# Design review: a minibinder against the type I restriction enzyme R subunit

The target was the type I restriction enzyme R subunit from Actinomycetes.

Target sequence: MNRYMRQQLTSAQLIVKLAKEVSAYARRGQQFGPPLNHAELAFYDAVAQNGAATELMGVGTLAEIARQLVKSIQSSITVDWFSREPVRAKLRSRIRRLLARYDYPPDHERAAVDLVIRQMETFANEWAGR

Starting binder sequence: NPLRRYRIYWLDVSTGGVAEAEIDIPEGASPEELLAVLAEALRREREGIRSERSESSLLRALIRLFHFVMAENQ

All structures and outcomes here came from comparing computed predictions, and none was measured.

## The second helix and the loop before it

Round 1 tested I63K, and predicted binding was far weaker, so the starting design remained the incumbent. Ile63, in the binder's second helix, had rested against the target's Glu21, Val22 and Tyr25. With lysine there, the binder could not be placed reliably. Burying a charge beside valine and tyrosine probably cost more than the nearby glutamate could repay.

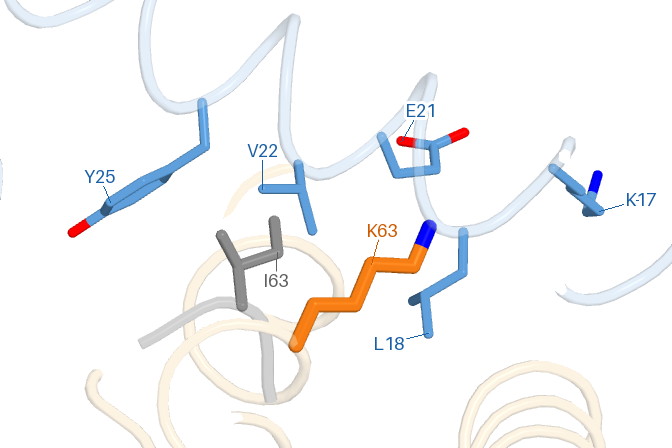
I63K is shown with the old side chain in gray, the new one in orange, and target residues including Glu21, Val22 and Tyr25 in blue. In every panel, a dashed line is a polar contact in that particular model; only those that persist from model to model count as bonds in the text.

In round 2, S51D strengthened predicted binding and was carried forward. The binder's loop residue Ser51 had only grazed the target's Tyr4, and aspartate found no consistent partner. Nearby, the backbone of binder Ile49 gained a hydrogen bond to target Arg6. The benefit may have been indirect, perhaps through the shape of the loop.

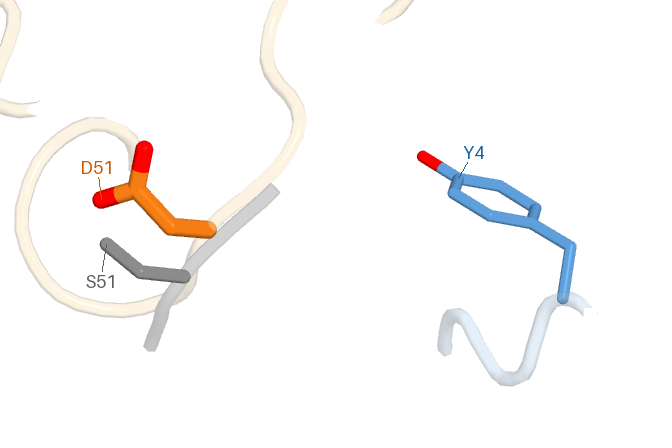
S51D is shown beside the target's Tyr4.

F66W, in round 3, left predicted binding about the same and was not kept. Both rings lay against the target's Val22 from the second helix, and the variant also gained packing between binder Leu42 and target Leu18. The larger ring reached no additional partner, which may be why it added nothing.

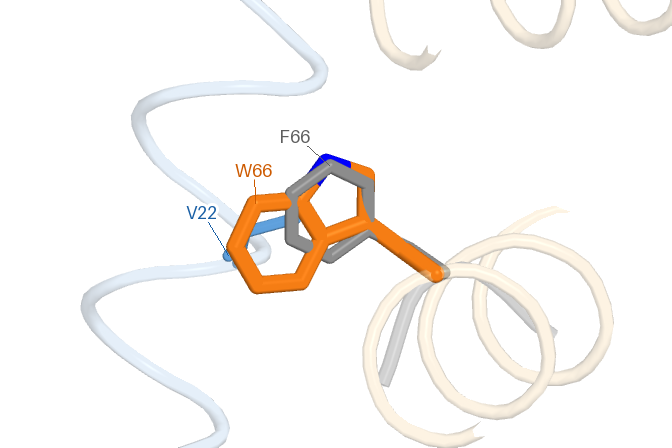
F66W is shown with the target's Val22.

Round 4 brought R53Q, with no appreciable change in predicted binding, and the incumbent stood. Early in the second helix, Arg53 had brushed the target's Gly51 and Ala52, while glutamine brushed Gln49 and Gly51. Such marginal contact suggested that little depended on the positive charge.

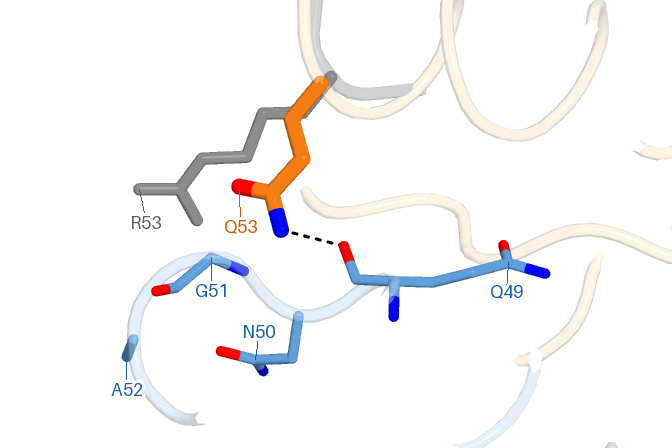
R53Q is shown near the target's Gln49, Asn50, Gly51 and Ala52.

With S57N in round 5, predicted binding was stronger, and the variant became the incumbent. Ser57, in the second helix, had hydrogen-bonded to the target's Gln49. Asparagine bonded to that residue's backbone and also packed against it, plausibly because its amide reached farther than a hydroxyl. The binder's Leu11 gained a backbone hydrogen bond to the same glutamine, while binder Val18 and Arg53 settled against target Ala111 and Gly51, respectively.

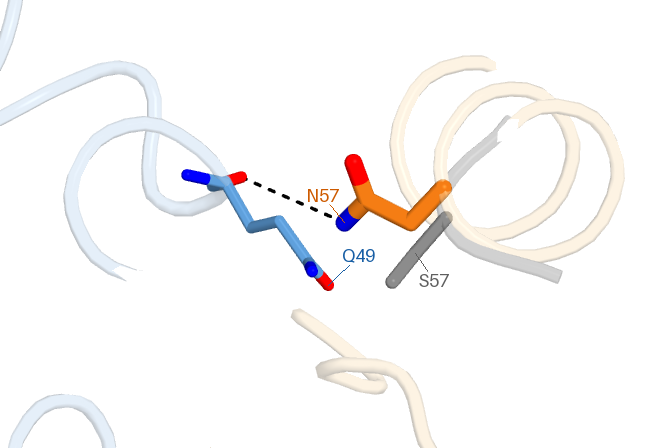
S57N is shown with the target's Gln49.

## The first helix and the adjoining loop

Round 6 tried L35F, which matched the incumbent in predicted binding and was set aside. Leu35, in the first helix, had touched the target's Leu18 and Ala19, and phenylalanine extended this to Ile15 and Val22. Binder Arg46 also gained a hydrogen bond to the backbone of target Gln7, and binder Ile63 met target Leu18. The contacts did not explain why the wider footprint brought no benefit.

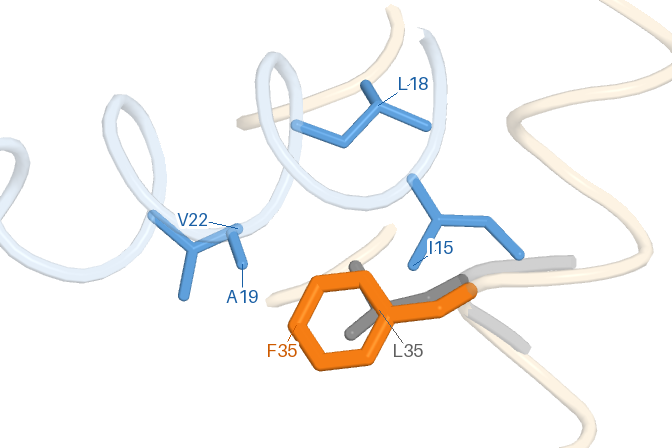
L35F is shown among the target's Ile15, Leu18, Ala19 and Val22.

After E47A in round 7, predicted binding was essentially unchanged, so glutamate stayed. This first-helix residue had made only glancing contact with the target's Arg6, and alanine made no lasting contact. Although the charges were opposite, there was apparently no useful salt bridge to lose.

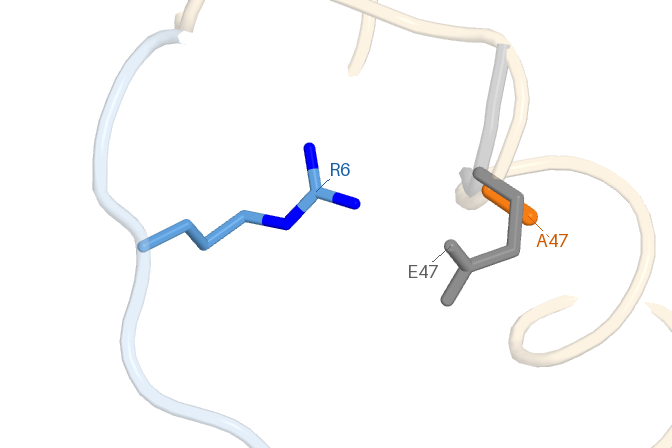
E47A is shown near the target's Arg6.

A36G followed in round 8 and made little difference to predicted binding. Alanine and glycine both sat at the fringe of the target's Ile15, so the methyl group seemed to contribute little to the interface. The binder kept alanine, generally the better helix former of the two.

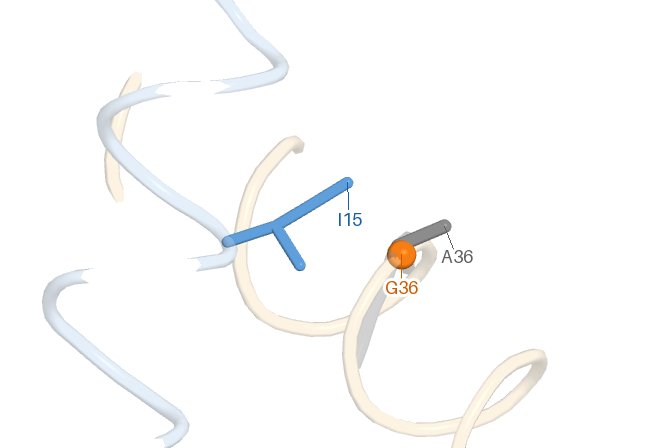
A36G is shown beside the target's Ile15.

Round 9 tested D51F, and predicted binding became far weaker. Asp51 had held no consistent target contact, yet with phenylalanine the complex had no dependable predicted arrangement. A bulky ring may have crowded the interface or distorted the binder's loop, though no contacts were available to confirm either idea. Aspartate was retained.

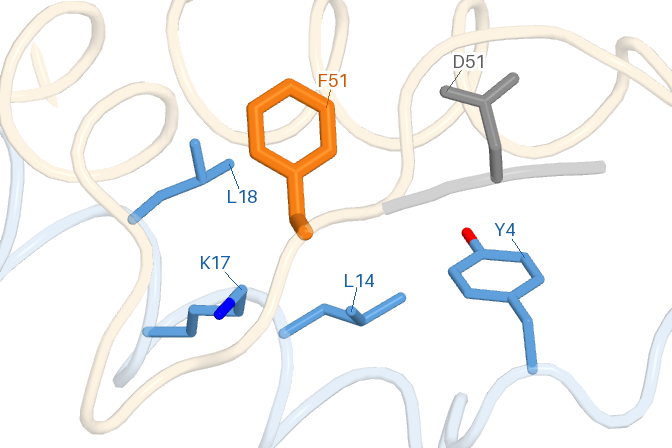
D51F is laid onto the earlier design's pose, with the target's Tyr4, Leu14, Lys17 and Leu18.

## The second helix, the loop and the first strand

In round 10, F68Q gave stronger predicted binding and joined the incumbent. Phe68, late in the second helix, had leaned on the target's Thr122, which glutamine scarcely reached. Reduced contact did not itself explain the gain. One possibility was that this edge position was exposed enough to suit a polar amide better than a hydrophobic ring.

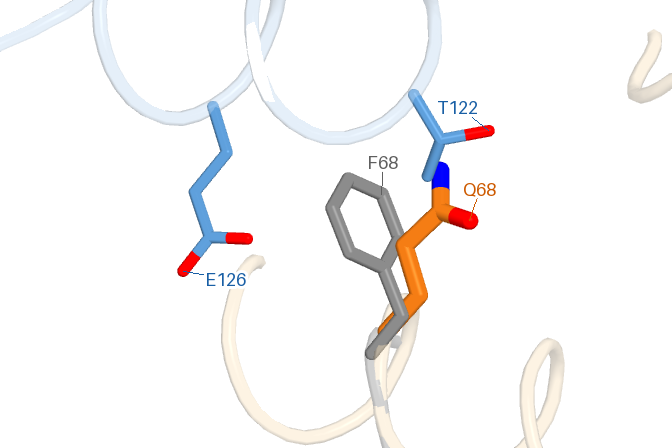
F68Q is shown with the target's Thr122 and Glu126.

R60Y, in round 11, left predicted binding level and was not adopted. Arg60, in the second helix, had formed a salt bridge with the target's Asp45 while lying against the target's similarly charged Arg28. Tyrosine packed against target Tyr25 and Arg28, and binder Leu59 lost contact with target Leu18. Relief of repulsion and new ring packing may have roughly offset the losses.

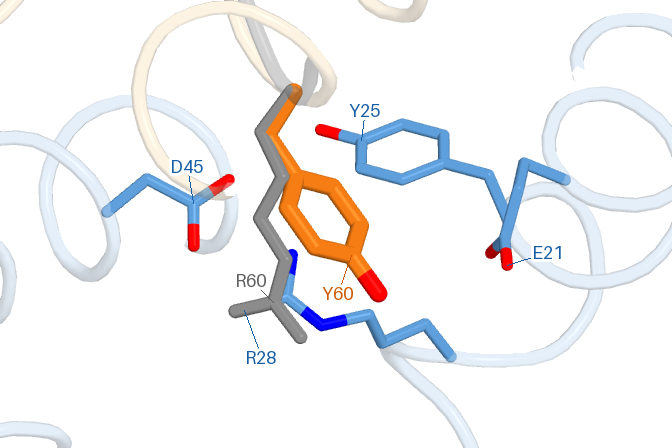
R60Y is shown among the target's Glu21, Tyr25, Arg28 and Asp45.

Round 12 introduced D51A, and predicted binding held steady, leaving the incumbent in place. Both residues only skimmed the target's Tyr4. Since alanine could stand in for aspartate, the earlier gain over serine was unlikely to have required a negative charge. Taken with the phenylalanine result, this suggested a loop position with limited room.

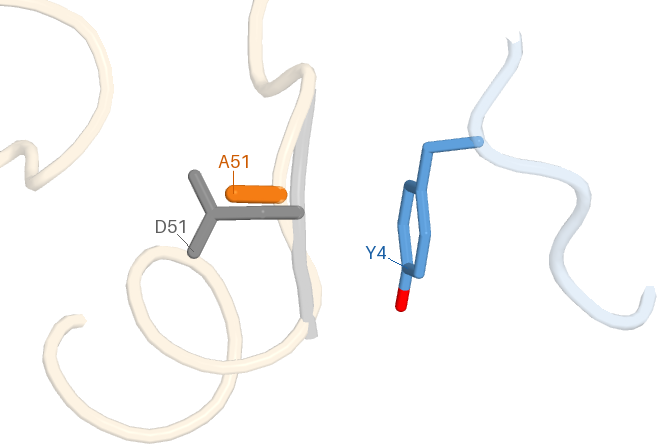
D51A is shown beside the target's Tyr4.

With L11P in round 13, predicted binding was far weaker, and the mutation was dropped. Leu11, in the binder's first strand, had packed against the target's Gln49 and Asn50 and made a backbone hydrogen bond to Gln49. Proline touched target Gln49 and Leu115 but lacked that bond. Its missing amide hydrogen and restricted backbone, both awkward in a strand, were the likely causes. Elsewhere, binder Glu55 gained packing against target Tyr4, and binder Arg60 lost its packing against target Arg28.

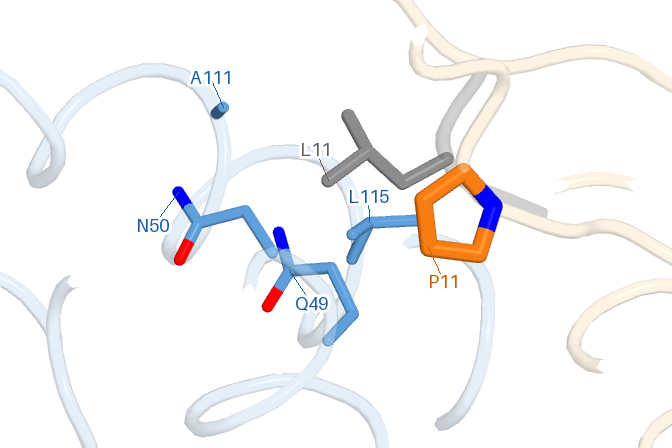
L11P is shown with the target's Gln49, Asn50, Ala111 and Leu115.

## The target-facing sides of both helices

Round 14 tried R64K, which weakened predicted binding and was rejected. From the second helix, Arg64 had lain against the target's Tyr25 and Ala42 and formed a salt bridge with Asp45. Lysine kept the tyrosine contact and hydrogen-bonded to target Gln119, but lost the other interactions. New packing of binder Arg60 against target Asp45 did not make up the difference. The reach and flat guanidinium group of arginine probably mattered beyond its charge.

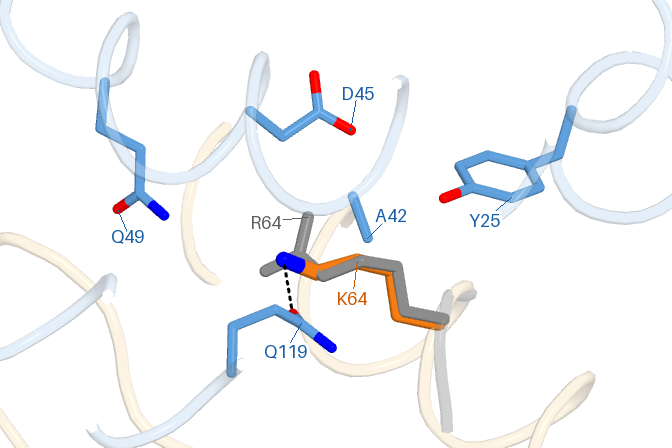
R64K is shown with target residues including Tyr25, Ala42, Asp45 and Gln119.

In round 15, L59R produced much the same predicted binding, so leucine stayed. Leu59, in the second helix, had contacted the target's Leu18 and Glu21. Arginine gave up Leu18 and formed a salt bridge with Glu21, but also lay against the target's positive Lys17. The new attraction was plausibly cancelled by repulsion and lost hydrophobic contact.

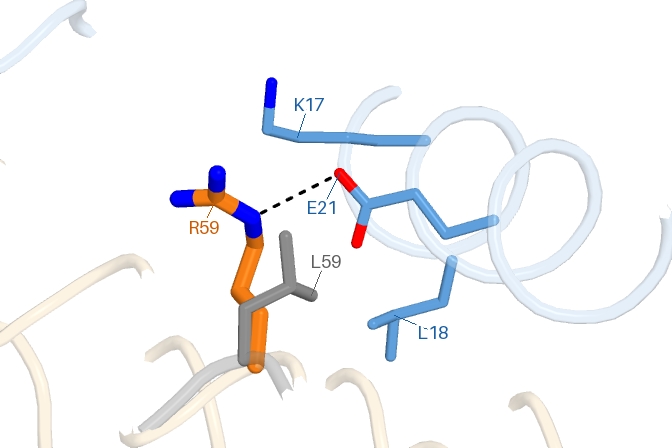
L59R is shown with the target's Lys17, Leu18 and Glu21.

L42I, in round 16, had no clear effect on predicted binding and was not kept. Either isomer covered the target's Leu14 and Leu18 from the first helix. Binder Arg46 shifted from target Arg6 to Gln8 and the backbone of Leu9, and the backbone hydrogen bonds from binder Arg46 and Ile49 to Arg6 disappeared. This target loop seemed to accept more than one arrangement.

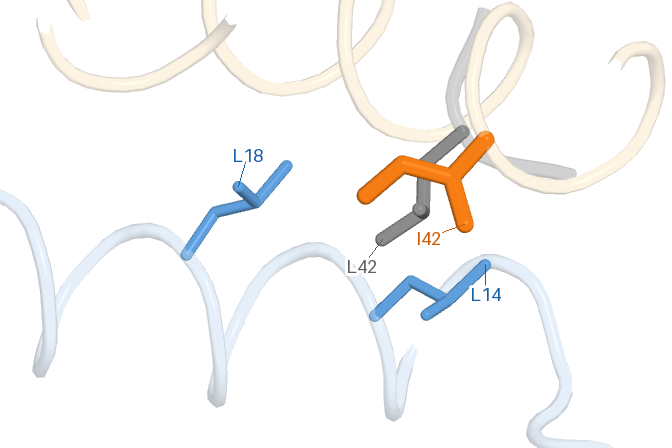
L42I is shown against the target's Leu14 and Leu18.

Round 17 tested F66N, and predicted binding was comparable to that of the incumbent, which stood. Asparagine still met the target's Val22. The binder's neighboring His67 lost its hydrogen bond to the Val22 backbone and gained contact with target His38. With tryptophan and asparagine both tolerated, binder position 66 appeared not to need a particular size or an aromatic ring.

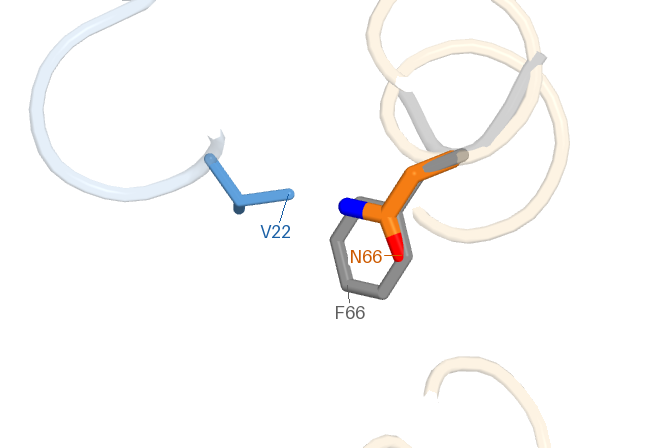
F66N is shown with the target's Val22.

For R46Y in round 18, predicted binding was about unchanged, and arginine was retained. Arg46, in the first helix, had packed against the target's Arg6 and bonded to it through the binder backbone, despite their like charges. Tyrosine preserved both interactions, removed the repulsion and reached target Leu14. However, binder Ile49 lost its backbone bond to Arg6, and the changes may have balanced out.

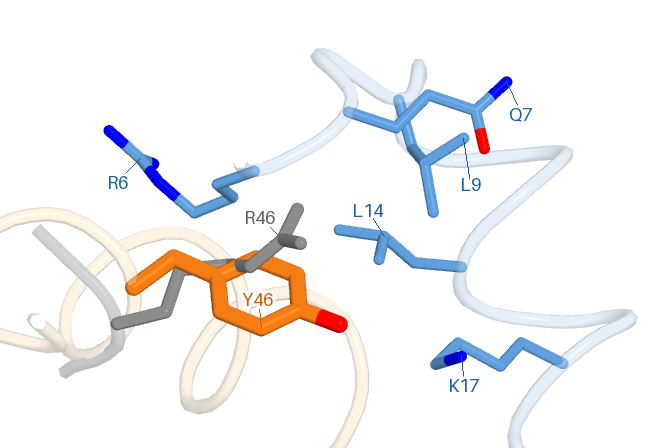
R46Y is shown with target residues including Arg6, Leu9 and Leu14.

Round 19 brought I63A, which strengthened predicted binding and was carried forward. Alanine kept isoleucine's target partners, Glu21, Val22 and Tyr25. Around it, binder Leu59 gained target Lys17, and binder Arg60 moved its packing from target Arg28 to Tyr25. Binder Arg46 reached target Leu14, while its backbone and that of Ile49 lost their bonds to target Arg6. A smaller nonpolar side chain may have let the second helix seat more closely, consistent with the poor result for long, charged lysine.

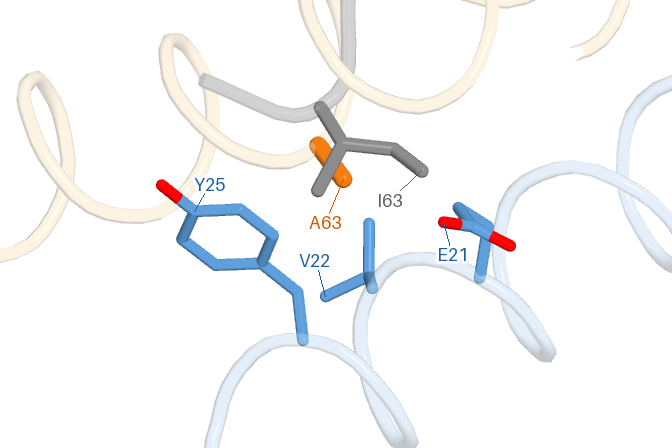
I63A is shown against the target's Glu21, Val22 and Tyr25.

## The whole interface

The best design of the series combined S51D, S57N, I63A and F68Q. Its predicted binding was far stronger than that of the starting design, and its interface was modelled with confidence.

Final binder sequence: NPLRRYRIYWLDVSTGGVAEAEIDIPEGASPEELLAVLAEALRREREGIRDERSESNLLRALARLFHQVMAENQ

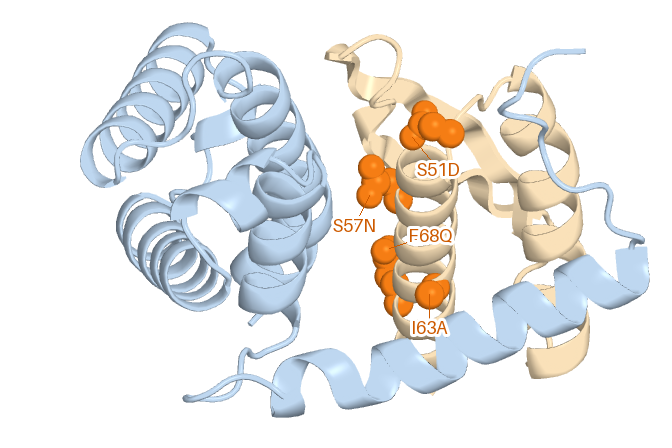
The final complex is shown with the target in pale blue, the binder in pale orange, and side chains that differ from the start as orange spheres.

Along the target helix running from Leu14 to Ala26, the predictions favored a largely nonpolar binder face. The binder's Leu35, Ala39 and Leu42 covered one end, and its Leu59, Ala63 and His67 continued the contact toward the other. Binder position 63 did best with a small, nonpolar side chain, while extra bulk at 35 or 66 earned nothing.

Around the target's Asp45 and Gln49, the predictions favored specific polar geometry. This meant arginine at binder position 64 for the salt bridge, asparagine at 57 to reach the Gln49 backbone, and a residue at 11 whose own backbone could hydrogen-bond to Gln49. At the margins, they preferred glutamine to phenylalanine at binder position 68, and a compact aspartate or alanine at 51. Binder positions 46, 59 and 60 tolerated changes of charge without any net gain.

The binder changes to avoid, according to the predictions, were lysine at 63 or 64, proline in the strand at 11, and a bulky ring in the loop at 51.